# Substitutions in a minibinder against a bacterial glycosyltransferase

The surface this binder covers is a helical stretch of exposed aromatic and aliphatic side chains, bordered by positively charged arginines. It belongs to a bacterial glycosyltransferase 2-like domain-containing protein. All structures and outcomes here are computed, and none of the binders has been made or assayed.

Target: MPEVRYTPRVKLTVTVITLNEAENIGPALESVSWADEIIVVDSHSTDDTAAVARRYASRVEVRDWPGYSAQKNYAAEMASNDWILSIDADERVTPELAAEIRALAAGTPQARGYRIPRVTWYLGRWIRGTDWYPDYQLRLYDRRAGRWNGRAVHESVSLDGAPGVLRHDLQHHAYRDISEHLATIDRYTTLAAGQWLAEGRRTSAAGAVAHAGFAFLRNYVLRRGFMDGSAGLIVSALNAYYVFLKLAKLWELQHQRSEPPPSPPGQEGASARQAPPSPSGQEGASARQAPPSPPGQEGASARQAPPSPPGREGASTRRAR

Starting binder: SKLIEAGKKFLLDFVKVQVEDWEDEEEKQEVIDEFKEQLQKFVDGKISAEELRQFILEKVLPQ

The predicted pose of the binder on its target:
Amino acid sequence: MPEVRYTPRVKLTVTVITLNEAENIGPALESVSWADEIIVVDSHSTDDTAAVARRYASRVEVRDWPGYSAQKNYAAEMASNDWILSIDADERVTPELAAEIRALAAGTPQARGYRIPRVTWYLGRWIRGTDWYPDYQLRLYDRRAGRWNGRAVHESVSLDGAPGVLRHDLQHHAYRDISEHLATIDRYTTLAAGQWLAEGRRTSAAGAVAHAGFAFLRNYVLRRGFMDGSAGLIVSALNAYYVFLKLAKLWELQHQRSEPPPSPPGQEGASARQAPPSPSGQEGASARQAPPSPPGQEGASARQAPPSPPGREGASTRRAR
Amino acid sequence: SKLIEAGKKFLLDFVKVQVEDWEDEEEKQEVIDEFKEQLQKFVDGKISAEELRQFILEKVLPQ
Repeated sequence: MPEVRYTPRVKLTVTVITLNEAENIGPALESVSWADEIIVVDSHSTDDTAAVARRYASRVEVRDWPGYSAQKNYAAEMASNDWILSIDADERVTPELAAEIRALAAGTPQARGYRIPRVTWYLGRWIRGTDWYPDYQLRLYDRRAGRWNGRAVHESVSLDGAPGVLRHDLQHHAYRDISEHLATIDRYTTLAAGQWLAEGRRTSAAGAVAHAGFAFLRNYVLRRGFMDGSAGLIVSALNAYYVFLKLAKLWELQHQRSEPPPSPPGQEGASARQAPPSPSGQEGASARQAPPSPPGQEGASARQAPPSPPGREGASTRRAR
Repeated sequence: SKLIEAGKKFLLDFVKVQVEDWEDEEEKQEVIDEFKEQLQKFVDGKISAEELRQFILEKVLPQ
């Protein structure tokens, strides 16, 4: 006699895009082993990422990198099911989140997509204060009503209708150490300062210090970074340092004149203009799905998340609240 | 007192910085004015530090 079995009313495909995440991809995929289908799109990893992924995934596709939104949409289009849970290779679904999603799938979802809070592991603990938490991410959606939108720098899901909100955390594994975090801060503050200069923004040295002080107050006191012990203090200080460095670099650009020296005849302006190469581990799906990037055009935005891949999509203004 | 007024100015400047890039100038000014009222209530003991904190988190800072 057949046993009575749980049968979800909504089948779910989990998608992961990845590049050089051999240490993370296994735990990520194991955390979603309960899904009806798992699809991995690999961007030509040079480590064991694809081999590890094949032990867990229903399908592993290797494909040239077309940008974050395009790769995430490609993964969703390959799915056999309309409901998509998109996670990054450095993320993990907690058992509580899994149970919450499965309960939702067993019924009739009341929204076409759902925002999920994300908690970040850094410096030996989960960071639940500072600008880094709850870092809501729209990651569960009906692909008939939602798509990843935007450019490489502002990826988010555009959804028909208002999203619901889930209660349990998606886990994210941030930087291995402070040195890796600082390298990212340096790269992103250079980009953000250049963008702000192009937008006509200006600052002063005193302004840089004042904004950094306010960023520390926001992270450590108002968003209760102090409750995360020494890690919370360090994250709050580094978030303040991000703000300081962005504005200090903006100040530098204002005072250096942005035009290069005239080139000798026969040399055109190709020399200093190179797209940053896609760094393998930091540009993979994992780095792009860190906490909501601080809105660079939203003032304090760079102070609200660890430097993540460019992609402050949909959150360009605070008015949405 | 001078200390109280300095503290009020510090917190007002903090809020002005958080909203300085908002595109809607009318909404920006409304939030600043509303914060001034909440701040005065806090100074007068009519609301708690936690209530002031919640106003900032909900109305001033991004969610």

The binder has 63 residues in three helices, so any residue numbered above 63 is the target's. At the start, its first helix lies across target H211, F214, L217, R218 and L222, while its third helix and tail reach L222, R223 and R224. Each design is made from, and compared with, the best so far: the working design.

## Design 1: A49L and L61F

What happens with larger side chains in helix 3 and the tail?

Result: The pair is computed to be highly unfavorable. A49 has no steady target contact, while L61 rests against target R218 and R223. The variant cannot be placed reliably on the target, and the two effects cannot be separated. The starting binder remains the working design.

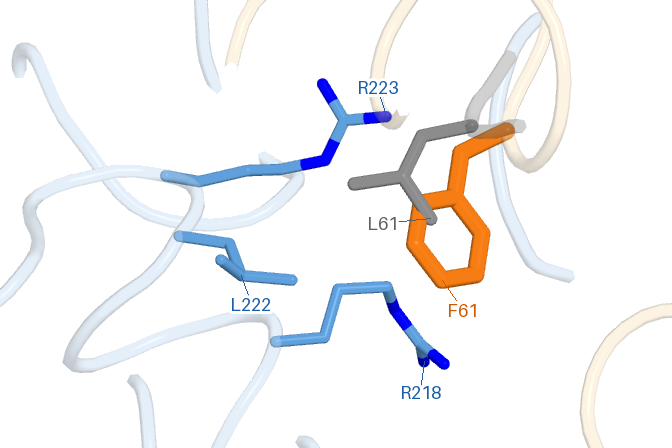
L61F near target R218, L222 and R223, with the old side chain gray, the new one orange and target residues blue. Throughout, dashed lines are the polar contacts of just the one model drawn; the text counts only contacts that most of the models share.

## Design 2: D13M, D24E and E50Q

How does the binder respond to losing two acidic side chains and lengthening another?

Result: It is predicted to bind more weakly and is set aside. In helix 3, E50's salt bridge to target R224 becomes a hydrogen bond from Q50. M13 touches F214 as D13 does, and loop position 24 still has no steady partner. The pose shifts, bringing binder W22 against R319. Losing the charge pair is a plausible cause, though it is not isolated.

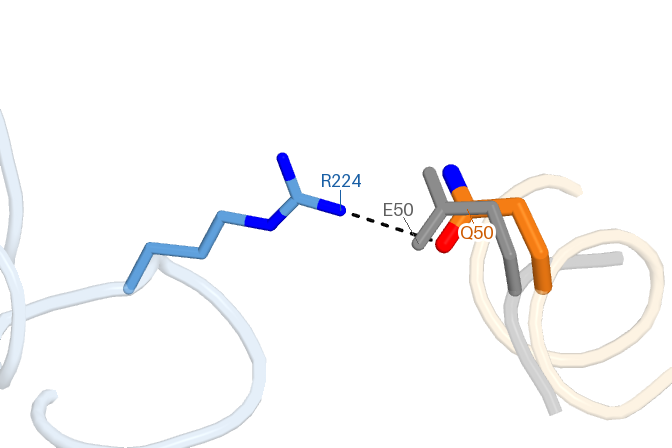
E50Q beside target R224.

## Design 3: D13T, V17T and L61M

What do two threonines in helix 1 and a methionine in the tail do?

Result: The modelled interface improves, and all three substitutions enter the working design. T13 keeps the contact with target F214, and T17 those with H211 and F214. M61 retains R218 and R223, adds L222, and makes a backbone hydrogen bond to R223.

As the pose shifts, binder L57 meets R223 and Q63 meets P134, while I56 draws back from L222 and P62 loses its backbone hydrogen bond to R223. Flexible methionine may fit well among the arginines' hydrocarbon stems, but the threonines could also contribute.

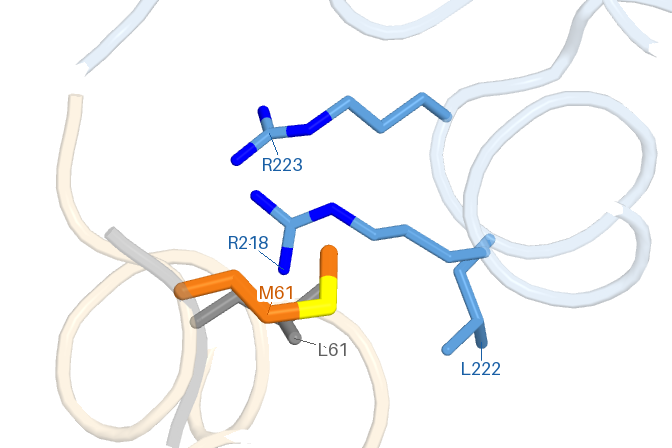
L61M with target R218, L222 and R223.

## Design 4: T17V, M61F and Q63R

What if valine returns to helix 1 while the tail takes phenylalanine and arginine?

Result: This design is far inferior by the score and is dropped. The substitutions replace M61 and also Q63, which touches target P134 and Y136 and has a backbone hydrogen bond to R115. No dependable pose emerges. Both designs with F61 fare badly, suggesting that a rigid ring fits poorly there, although neither tests it alone.

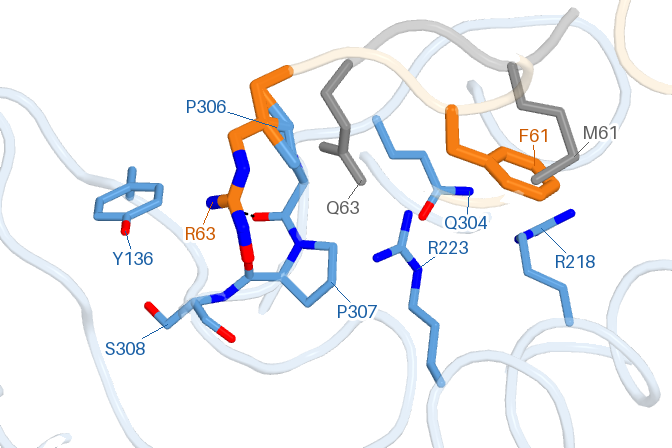
Q63R and M61F with target residues including Y136, R218 and R223.

## Design 5: E50I, I56A and L57I

How do three aliphatic substitutions in helix 3 play out?

Result: The modelled interface deteriorates sharply, so the working design stands. Isoleucine cannot reproduce E50's salt bridge to target R224. The other changes shorten I56, which only grazes L222, and reshape L57, which lies against R223. The new contacts are too uncertain to show which loss matters.

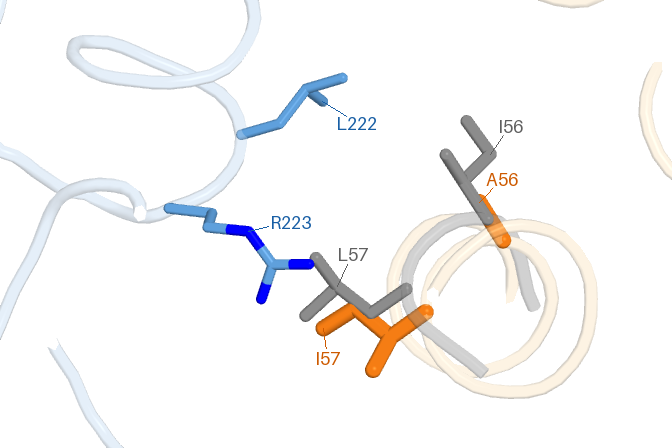
L57I and I56A laid onto the earlier pose, beside target L222 and R223.

## Design 6: F10M, T13W and F14I

What comes of trading helix 1's phenylalanines at 10 and 14 for a ring at 13?

Result: Predicted binding is much weaker, and nothing is kept. In the working design, F10 and F14 both cover target F214 and L217, with F14 also reaching R218 and L222. Losing these broad rings may undo the hydrophobic packing, or W13 may crowd F214. With no trustworthy pose, both remain inferences.

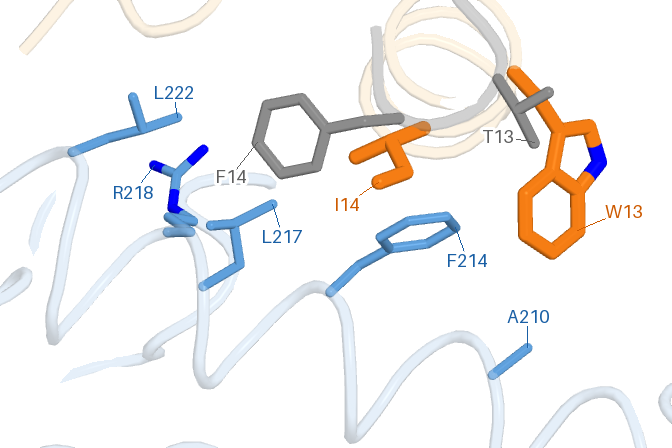
F14I and T13W laid onto the earlier pose, near target F214, L217, R218 and L222.

## Design 7: D21S, E50G and M61G

What is the effect of shrinking three separate side chains?

Result: The combination is computed to be strongly unfavorable and is discarded. It removes the acids that pair with target R201 and R224, along with M61's packing. Glycine may also loosen helix 3. The binder has no well-defined position afterward.

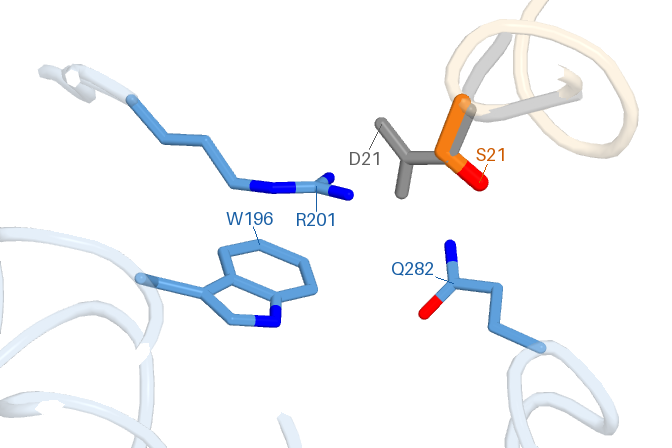
D21S laid onto the earlier pose, with target W196, R201 and Q282.

## Design 8: R53E and Q63Y

How does a charge reversal in helix 3 fare alongside a terminal tyrosine?

Result: By the score it is far inferior, leaving the working design unchanged. R53 sits near the like charge of target R224, so glutamate looks attractive on paper. However, R53 also lies against that arginine and donates a hydrogen bond to the backbone of L222, which a charged glutamate cannot do. That loss may matter, as may Q63Y, but the variant's placement is unresolved.

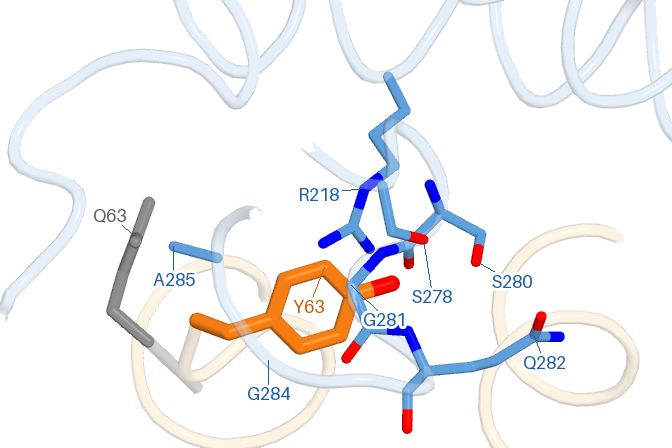
Q63Y laid onto the earlier pose, with target residues including R218, S280 and Q282.

## Design 9: Q18E, L57F and Q63R

What follows from an acid in helix 1, a ring in helix 3 and a terminal arginine?

Result: The binder is predicted to bind far more weakly, and the set is rejected. Beforehand, Q18 hydrogen-bonds to target R218 and L57 leans on R223; afterward, there is no reliable pose. R63 appears in a second poor design and may be repelled by nearby target arginines, though its effect is never isolated.

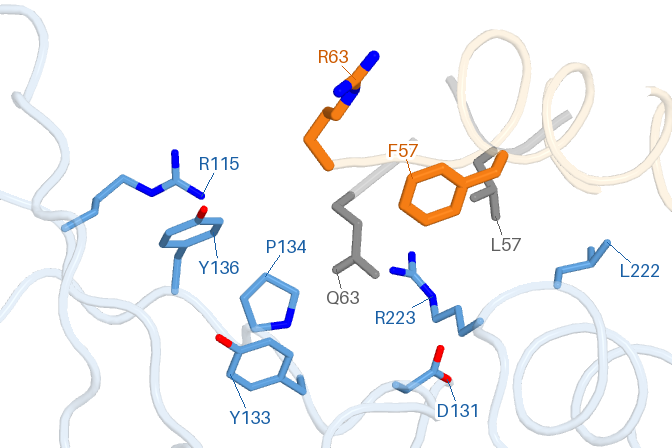
Q63R and L57F with target residues including R115, P134, Y136 and R223.

## Design 10: F42L and A49L

What do new leucines in helices 2 and 3 change?

Result: The pair is computed to be favorable and joins the working design. Neither position has a steady target contact before or after, so direct contacts do not explain the gain. The pose shifts, perhaps because the binder's own helices repack. A49L also appears in design 1, which casts more suspicion on L61F there, although the background differs.

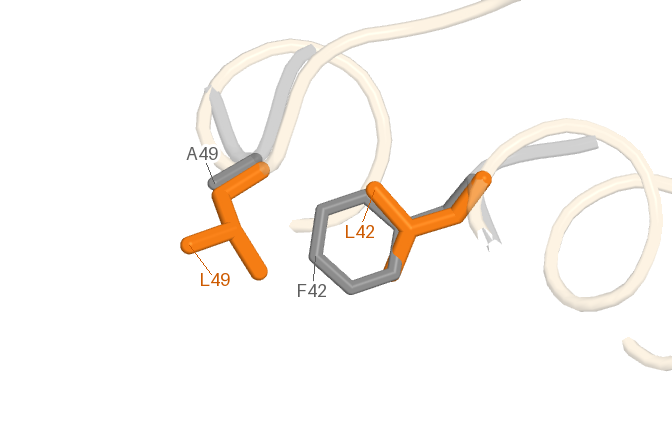
F42L and A49L, with the old binder laid onto the new pose and no target residue close enough to draw.

## Design 11: F10K, F14I and K59E

What happens when helix 1 takes lysine and isoleucine, and a charge flips in helix 3?

Result: The modelled interface deteriorates severely, and the changes are dropped. K59 has no steady target partner, whereas F10 and F14 cover F214 and L217. No clear pose remains. A charge on this oily patch is probably costly, and as in design 6, both rings are gone.

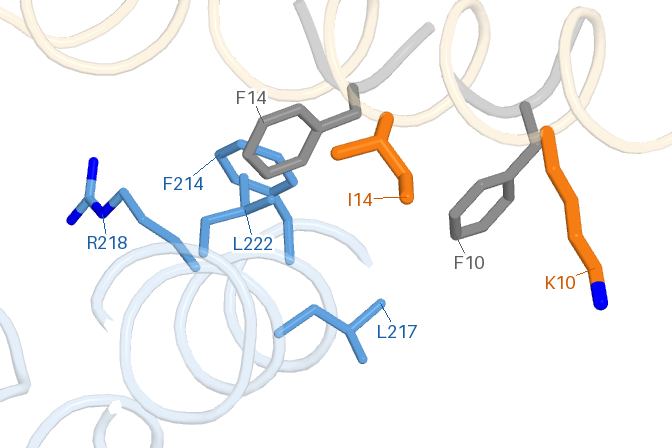
F14I and F10K with target F214, L217, R218 and L222.

## Design 12: E23V and E50D

How do a loop valine and a shorter acid in helix 3 compare?

Result: Much weaker binding is predicted, so neither is kept. E23 rests on target R303, while V23, in a shifted pose, only brushes R303 through P306. D50 preserves the salt bridge to R224. Its shorter reach might pull the binder out of position, but the contacts do not fully explain so large a drop.

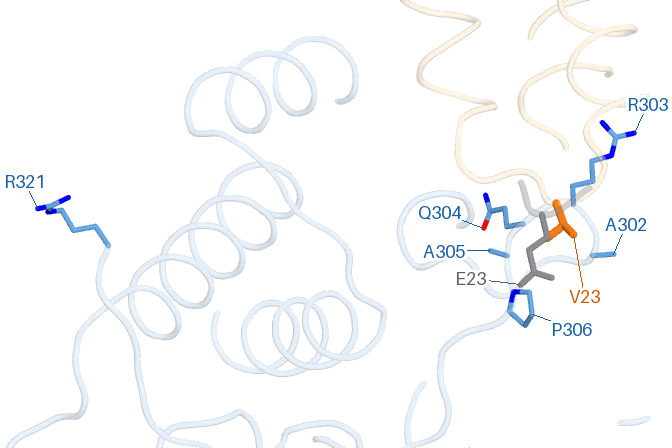
E23V near target R303, Q304, A305 and P306.

## Design 13: Q18N and P62A

What about a shorter amide in helix 1 and an alanine in the tail?

Result: The design is far inferior by the score and goes no further. Q18 hydrogen-bonds to target R218, while P62 only skims R223. Asparagine may fall short, or the tail may need proline's stiffness. The pose is too uncertain to tell.

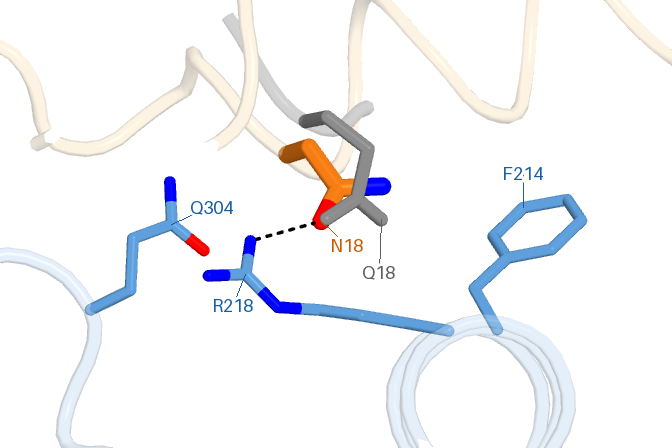
Q18N with target F214, R218 and Q304.

## Design 14: R53I, L57Q and Q63K

What does swapping polar and nonpolar character in helix 3 do, together with a terminal lysine?

Result: These substitutions are computed to be very unfavorable, and the working design holds. I53 cannot make R53's side-chain hydrogen bond to target L222, and Q57 puts an amide where leucine meets R223. Q63 now touches P134 and R223, so lysine could face repulsion. Without a credible pose, these explanations are tentative.

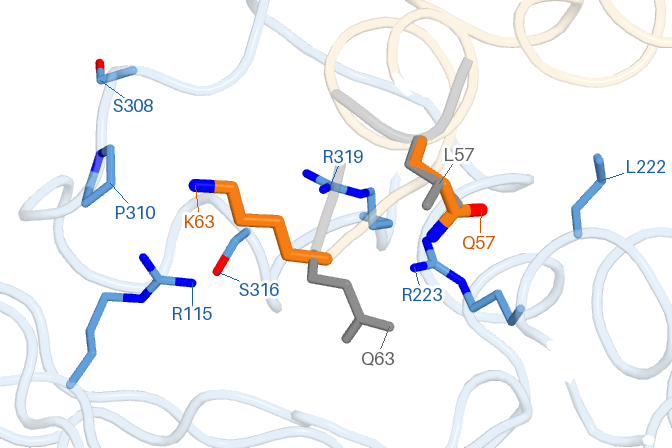
Q63K and L57Q laid onto the earlier pose, with target residues including R115, L222 and R223.

## The final design: D13T, V17T, F42L, A49L and L61M

Design 10 is the best overall. It is far superior to the start by the score, and its interface is predicted with confidence.

Final binder: SKLIEAGKKFLLTFVKTQVEDWEDEEEKQEVIDEFKEQLQKLVDGKISLEELRQFILEKVMPQ

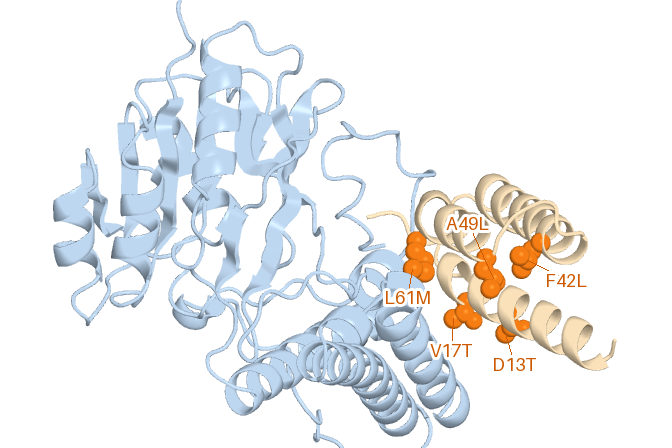
The final complex, with the target pale blue, the binder pale orange and side chains that differ from the start as orange spheres.

## What this target wants from a binder

The predictions favor an aromatic center, with binder F10 and F14 over target F214 and L217 and compact T13 and T17 alongside. Around it, they favor polar side chains with enough reach: Q18 to R218, E20 to H211, D21 to R201, E50 to R224 and R53 to the backbone of L222, with E23 resting on R303. Near target R223, the preferred set is aliphatic L57, flexible M61 and neutral Q63. Away from the interface, L42 and L49 are favored as a pair.

The predictions argue against removing the central rings, neutralizing or shortening E50, shortening Q18, replacing R53, or putting phenylalanine at 61 or a positive charge at 63. Every design changes several residues at once, so these preferences are inferences, firmest where the same pattern recurs.